# A nanobody against a MarR family regulator

The starting design is a nanobody (VHH) that sits against a mostly helical surface of its target, a DNA-binding MarR family transcriptional regulator from Pseudomonadota.

Starting design: QVQLVESGGGLVQAGGSLRLSCAASRRTFSVHLMAWFRQAPGKEREFVAKIGLRIGTTTYGDSVKGRFTISRDKGKNTVYLQMDSLKPEDTAVYYCAALAEQGSGLSPEEYNYWGQGTQVTVSS

Target: MTETVQRARESELVLSEFVPFRLSVLSNTVSEGIAAQYRERFGLTIPQWRVIAVLGQSPDLAAKAIAARTAMDKVAVSRAVAGLLEAGRIERRVSPADGRSSRLSLTEAGRAIYDEVAVIARSYEAELLSVLSGKEREVLNRMLDRLAKQASPSGLW

Predicted structure:
């Protein structure tokens, strides 16, 4: 009875040892730490910043592409986009090649916000990673790339 | 483009205390670490302490752990080194440094900006 109970307990999902949960907690912790430094200054939510960040790298994206790149659901993207459009931080244009879809890009105001928050985000990252050696950082990046491919073998990423 | 100015050095008896300050001349948006190093005559620069400017992590060299405390004044772009239980071995020129590049911040070669240094002398 004691041995069987211990074996059943050993098969439990221990969240503190479960890599997907550990990654989720770390990601949320970092996202909140960065957001604490831009939220009040720019009136930005985390979802809005993620949209801005993606558009800062790749302009002229449909909402579907933004959702895929930010790992946000469709409703969250729609709300963030609506708020950014109302604030004049992004703009919508109809695609010449596809008249049924609209494409989103940063405005001049949105680009200015991107540039300032990107510095905050990069300096946060530099401090976070300062506990790792250069070699450890390289290994971490390779492991993240490998896990991302394994979790999304069709290249959804 | 960032200038660092140290103050607070001086002469103190063993067992005494000093507080060093390092003021940054401008906003340091890209700087993520500030640190203190020290250099005694004939020795290489030694890491003393560092503090992160975004998260607030602190790290101390083994020889000063428990005696020195690094802190910052977020509003004034100023970093402090509180030095307690000072020993003659702590006698050195103390330098403030700032890191904008990636790095652990433990090696002097990693730092982009340096102050002029302030002398700390601990008499026995």
């Amino acid at each position: 009875m004691t041995e069987t109970v211990q074996r059943a307990r050993e098969s439990e999902l221990v969240l503190s040892e479960f890599v997907p949960f550990r990654l989720s907690v770390l990601s949320n912790t970092v996202s909140e730490g960065i957001a604490a430094q831009y939220r009040e200054r720019f009136g930005l939510t985390i979802p809005q910043w993620r949209v801005i960040a993606v558009l800062g790298q790749s302009p002229d994206l449909a909402a579907k592409a933004i959702a895929a790149r930010t790992a946000m659901d469709k409703v969250a993207v729609s709300r963030a986009v609506a708020g950014l459009l109302e604030a004049g931080r992004i703009e919508r244009r109809v695609s010449p090649a596809d008249g049924r879809s609209s494409r989103l890009s940063l405005t001049e105001a949105g680009r200015a916000i991107y540039d300032e928050v990107a510095v905050i985000a990069r300096s946060y990252e530099a401090e976070l990673l300062s506990v790792l050696s250069g070699k450890e950082r390289e290994v971490l990046n390779r492991m993240l790339d490998r896990l991302a491919k394994q979790a999304s073998p069709s290249g959804l990423w | 483009q960032v200038q660092l100015v140290e103050s607070g050095g001086g002469l103190v008896q063993a067992g005494g205390s000093l507080r060093l300050s390092c003021a940054a001349s401008r906003r340091t948006f890209s700087v993520h670490l500030m640190a203190w190093f020290r250099q005694a005559p004939g020795k290489e620069r030694e890491f003393v302490a560092k503090i992160g400017l975004r998260i607030g992590t602190t790290t101390y060299g083994d020889s000063v752990k428990g005696r020195f405390t690094i802190s910052r004044d977020k509003g004034k772009n100023t970093v402090y080194l509180q030095m307690d239980s000072l020993k003659p071995e702590d006698t050195a020129v103390y330098y403030c440094a700032a890191l904008a590049e990636q790095g652990s911040g433990l090696s002097p070669e990693e730092y982009n900006y340096w102050g002029q240094g302030t002398q700390v002398t601990v008499s026995s």

Numbering runs sequentially along each chain, without an antibody scheme. In the binder's CDR2 loop, L53 through T57 make backbone hydrogen bonds to target E127, while R54 and I55 lie against the helix around target Y124. H32 in CDR1 rests on the same helix, and Q102 in CDR3 reaches target R137.

All structures and outcomes here come from computational prediction, and nothing is measured in a laboratory.

## Variant 1

Binder R54 hydrogen-bonds to target Q37 and S123 and lies against I120 and Y124, while binder G103 and S104 graze target S130 and R137. What follows from R to I at position 54, G to D at 103 and S to D at 104?

Result: Predicted binding is weaker, with no reliable placement on the target. Lost reach at 54 or added negative charge in CDR3 could be responsible.

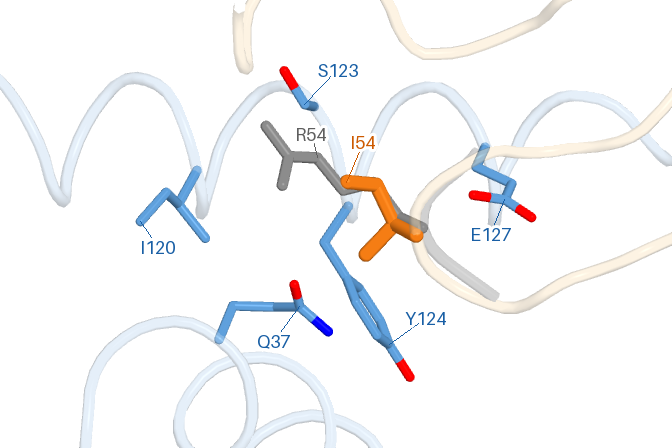
R to I at position 54 near target Q37, I120, S123, Y124 and E127, with the old side chain gray, the new one orange and target residues blue. Here and below, any dashes link polar atoms that lie close in one sampled model; the text follows the consensus of the predictions, so the two can differ.

## Variant 2

Binder H32 rests on target S123, A126 and E127. How does H to Y at position 32 fare?

Result: Predicted affinity is about the same, so the start remains the working design. Tyrosine touches the same residues, suggesting that either ring fits. Elsewhere, binder Q102 loses its hydrogen bond to target R137.

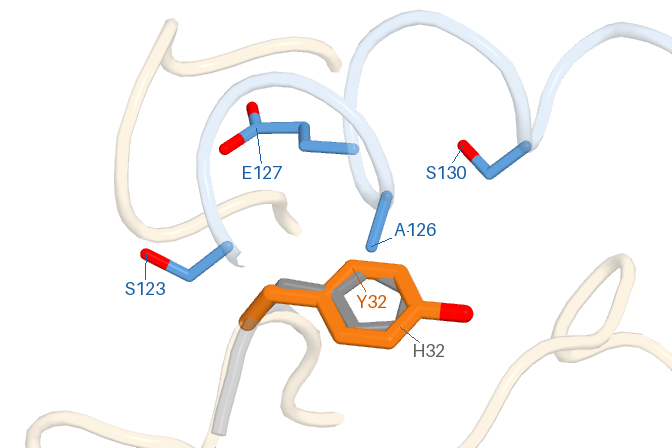
H to Y at position 32, beside target S123, A126, E127 and S130.

## Variant 3

Binder S30 brushes target V119 and S123. Target E127 is grazed by binder G52 and hydrogen-bonded by T57. What happens with S to N at position 30, G to T at 52 and T to E at 57?

Result: The variant comes out behind in the prediction, and its position is uncertain. A glutamate near target E127 may be repelled, though the other replacements could also contribute.

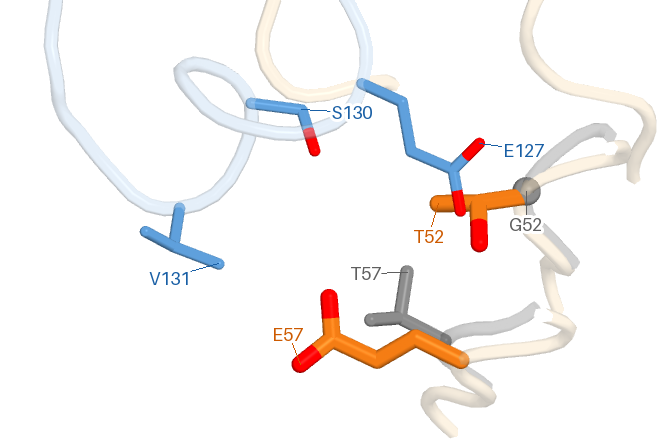
T to E at position 57 and G to T at 52, overlaid on the working design's pose near target E127, S130 and V131.

## Variant 4

Binder H32 lies on the target helix around A126, and the backbone of binder G56 bonds to target E127. What is the effect of H to R at position 32 with G to Y at 56?

Result: The pair is expected to reduce affinity, and no dependable complex emerges. Losing the ring at 32 and crowding the CDR2 turn are both plausible causes.

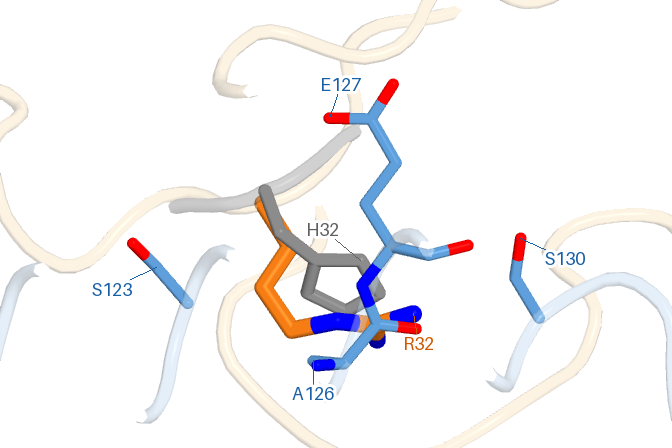
H to R at position 32, overlaid on the working design's pose near target S123, A126, E127 and S130.

## Variant 5

Binder S30 and G52 touch the target only lightly, while Q102 hydrogen-bonds to target R137. What comes of S to L at position 30, G to T at 52 and Q to E at 102?

Result: Predicted affinity is lower, with no settled binding mode, although glutamate could in principle pair with target R137. Threonine at 52, shared with variant 3, is a suspect.

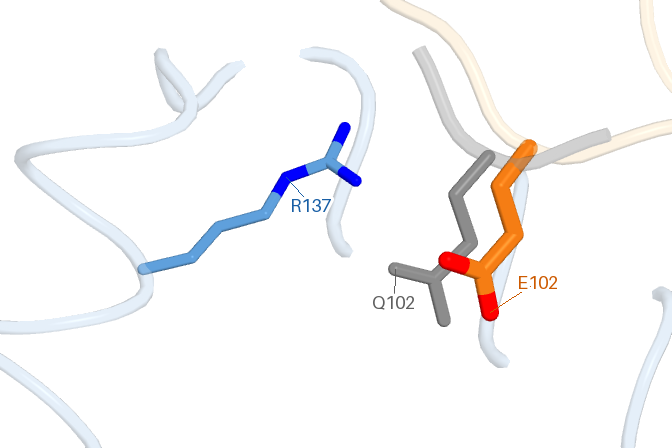
Q to E at position 102, with target R137.

## Variant 6

Binder L53 and I55 bond to target E127 through their backbones, and I55 also nestles against target Y124 and L128. Binder S104 skims target S130 and R137. How do L to N at position 53, I to K at 55 and S to A at 104 compare?

Result: This variant is inferior by the score and cannot be placed with confidence. Lysine at 55 probably suits its hydrophobic neighbors poorly, but its effect is not isolated.

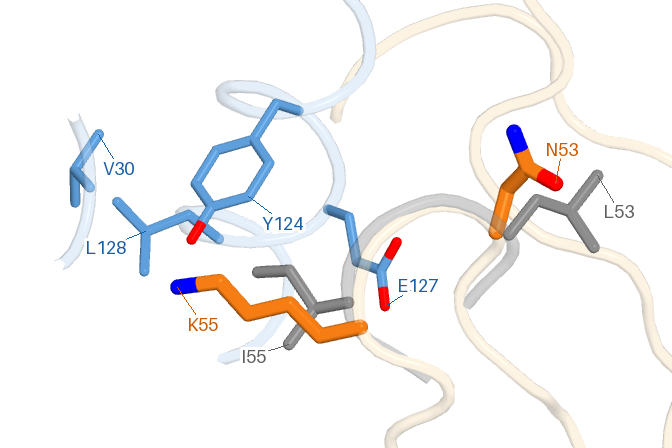
I to K at position 55 and L to N at 53, overlaid on the working design's pose near target V30, Y124, E127 and L128.

## Variant 7

Binder L53 and G56 both offer backbone hydrogen bonds to target E127. What do L to I at position 53 and G to A at 56 do?

Result: Predicted binding is weaker, and the arrangement of the complex is unclear. Both replacements are chemically modest, which suggests that this loop is sensitive to shape.

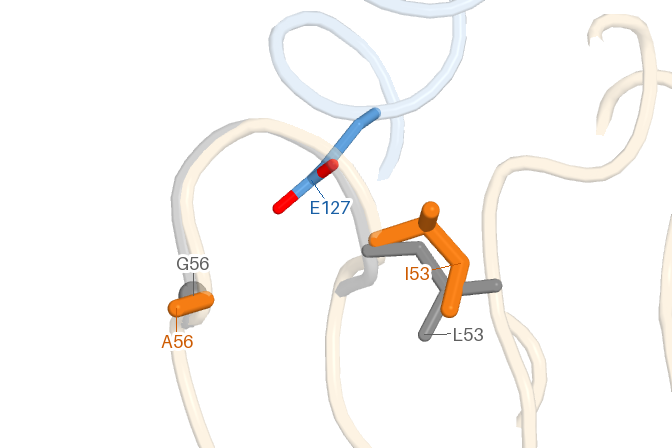
L to I at position 53 and G to A at 56, with target E127.

## Variant 8

Binder L53 meets target E127 through its backbone. What does L to I at position 53 do alone?

Result: It comes out about level in the prediction and is not kept. The backbone bond persists, while binder F29 gains contact with target R41 and binder V31 a backbone bond to target S123. This points to alanine at 56 as the problem in variant 7, perhaps because the turn needs glycine's flexibility.

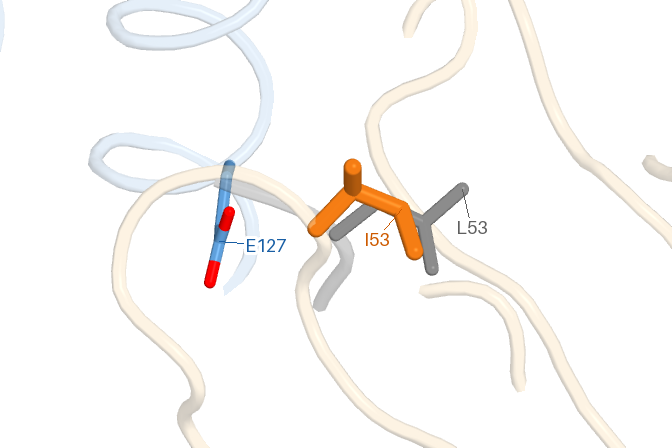
L to I at position 53, with target E127.

## Variant 9

Binder G52 only just reaches target E127. What follows from G to I at position 52?

Result: This replacement is expected to reduce affinity, and it leaves no trustworthy pose. A side chain here probably distorts the loop around target E127, which would also fit both variants with threonine at 52.

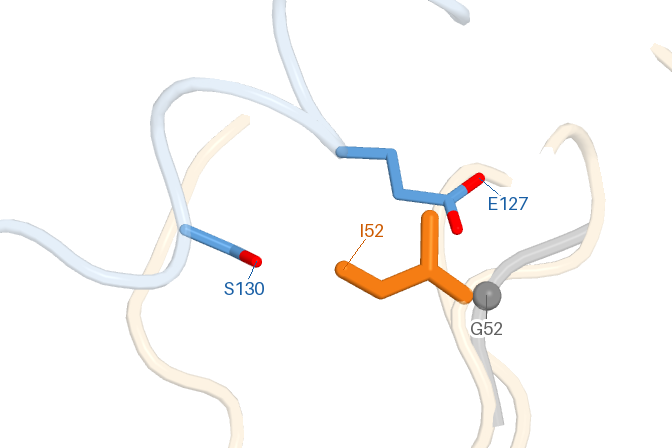
G to I at position 52, overlaid on the working design's pose near target E127 and S130.

## Variant 10

Binder R54 hydrogen-bonds to target Q37 and S123 and stretches along I120 and Y124. How does R to Y at position 54 fare?

Result: Predicted binding is far stronger, and this becomes the working design. Y54 presses against target Q37, I120, S123 and Y124 and keeps its backbone bond to E127. Binder F29 gains contacts with target R41 and I120 and a backbone bond to S123, while binder T57 loses its backbone bond to target E127. A broad ring seems to fill this partly hydrophobic site well enough to outweigh arginine's hydrogen bonds.

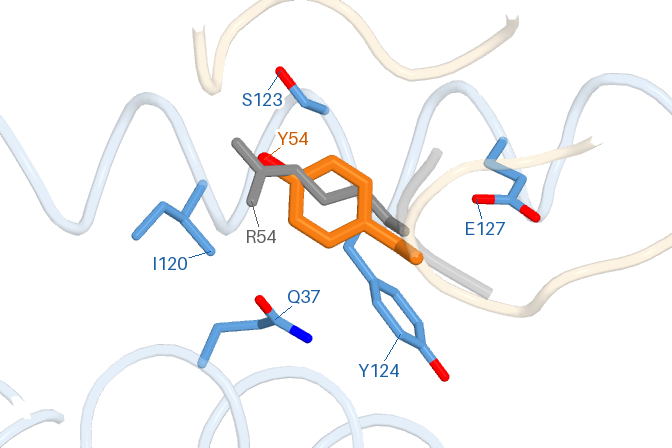
R to Y at position 54, among target Q37, I120, S123, Y124 and E127.

## Variant 11

Binder Y54 covers target Q37, I120, S123 and Y124. What happens with Y to S at position 54?

Result: Predicted affinity is much lower. Serine keeps only the contact with target Y124 and the backbone bond to E127, although binder T57 regains its own backbone bond. Tyrosine's advantage therefore seems to depend on its ring, since a small hydroxyl side chain cannot stand in.

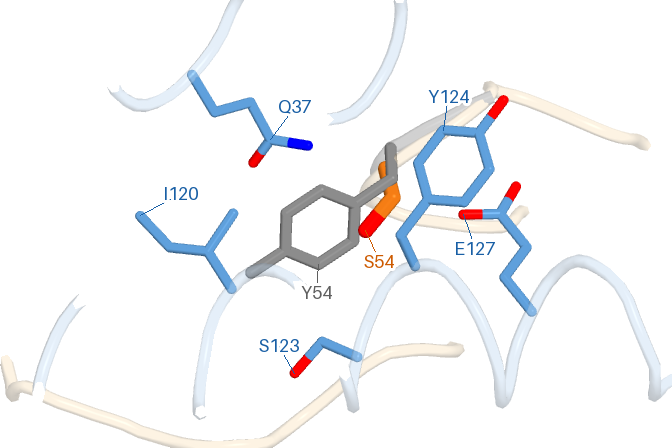
Y to S at position 54, among target Q37, I120, S123, Y124 and E127.

## Variant 12

Binder S30 now makes a backbone bond to target S123, while binder G52 grazes target E127 and G56 bonds to it. What comes of S to D at position 30, G to E at 52 and G to M at 56?

Result: The variant falls far behind in the prediction, with no convincing placement. Replacing both glycines probably disrupts CDR2, though aspartate's share is unknown.

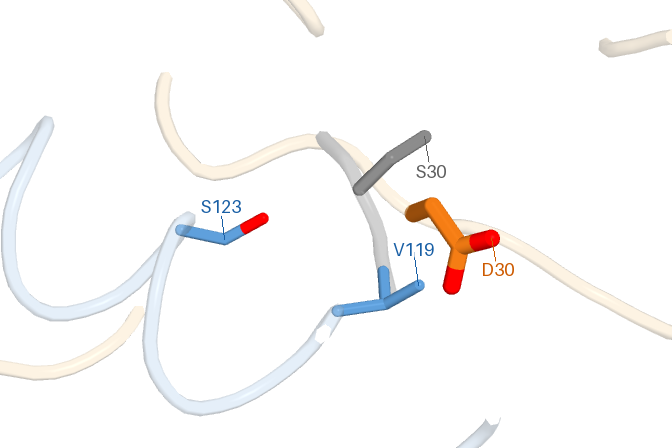
S to D at position 30, overlaid on the working design's pose near target V119 and S123.

## Variant 13

Binder H32 still rests on target S123, A126 and E127, and binder S104 brushes target S130 and R137. What is the effect of H to Y at position 32 with S to R at 104?

Result: The pair is superior by the score, and both enter the working design. Y32 keeps histidine's contacts, while R104 lies against target S130 and L132. Arginine's longer reach is a plausible reason, given variant 2, but neither replacement is tested alone alongside Y54.

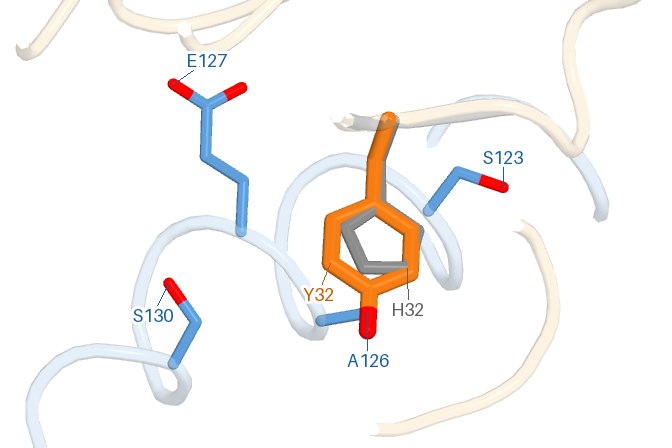
H to Y at position 32, beside target S123, A126, E127 and S130.

## Variant 14

Binder R27 has no steady target contact, F29 leans on target R41 and I120, and binder S30 now skims target V119 and S123. How do R to L at position 27, F to D at 29 and S to A at 30 fare?

Result: Predicted affinity is higher, and all three are carried forward. D29 forms a salt bridge with target R41 and still touches I120. Both D29 and A30 make backbone bonds to target S123, while L27 finds no lasting partner. The salt bridge may outweigh repulsion from nearby target E116, though the gain belongs to the replacements as a group.

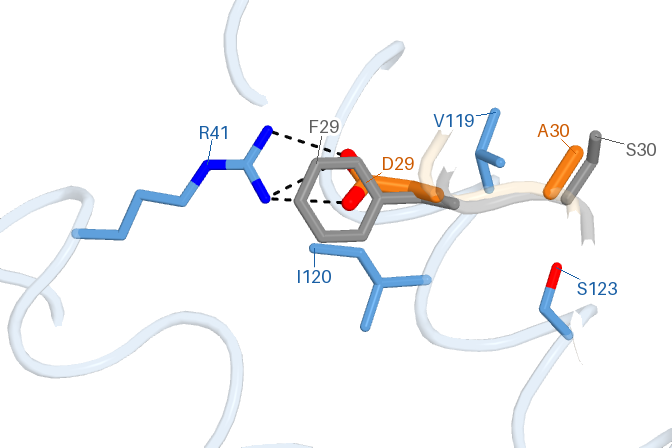
F to D at position 29 and S to A at 30, near target R41, V119, I120 and S123.

## Variant 15

Binder A30 bonds through its backbone to target S123, and binder A100 makes no consistent contact. What follows from A to S at position 30 and A to E at 100?

Result: Predicted binding is essentially unchanged, and neither is kept. S30 only grazes target V119 and S123, E100 stays off the interface, and binder R104 gains a hydrogen bond to the backbone of target L132. Either small residue seems acceptable at 30.

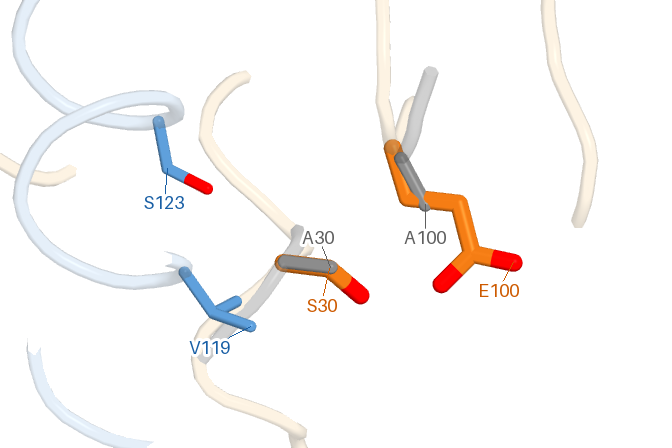
A to S at position 30 and A to E at 100, with target V119 and S123.

## What the predictions favor

The best design overall is variant 14, which comes out far ahead of the start and has a confidently predicted interface. It carries L27, D29, A30, Y32, Y54 and R104.

Final design: QVQLVESGGGLVQAGGSLRLSCAASRLTDAVYLMAWFRQAPGKEREFVAKIGLYIGTTTYGDSVKGRFTISRDKGKNTVYLQMDSLKPEDTAVYYCAALAEQGRGLSPEEYNYWGQGTQVTVSS

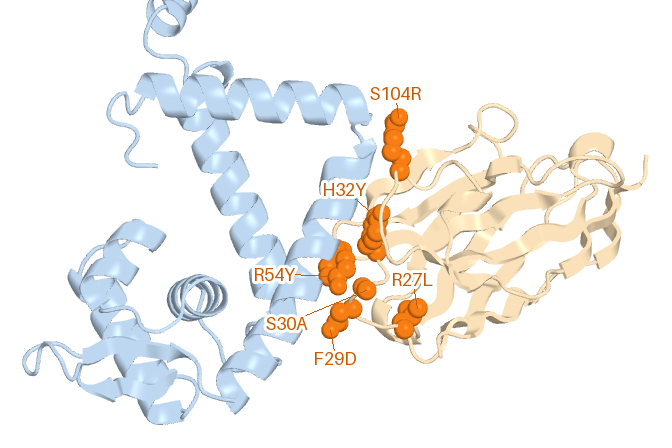
The final complex, with the target pale blue, the binder pale orange and side chains that differ from the start as orange spheres.

The predictions favor a CDR2 backbone that wraps target E127 using binder positions 53 to 57, with glycine at 52 and probably at 56. The clearest side-chain preference is tyrosine at 54, against target Q37, S123 and Y124. Hydrophobic I55 covers target Y124 and L128, while position 53 accepts leucine or isoleucine.

With less certainty, since these replacements come in groups, they favor an acid at 29 facing target R41, a small residue at 30, a ring at 32 and arginine at 104 reaching target S130 and L132.

They argue against bulk at 52, a small side chain at 54 and, more tentatively, any side chain at 56, lysine at 55 or glutamate at 57.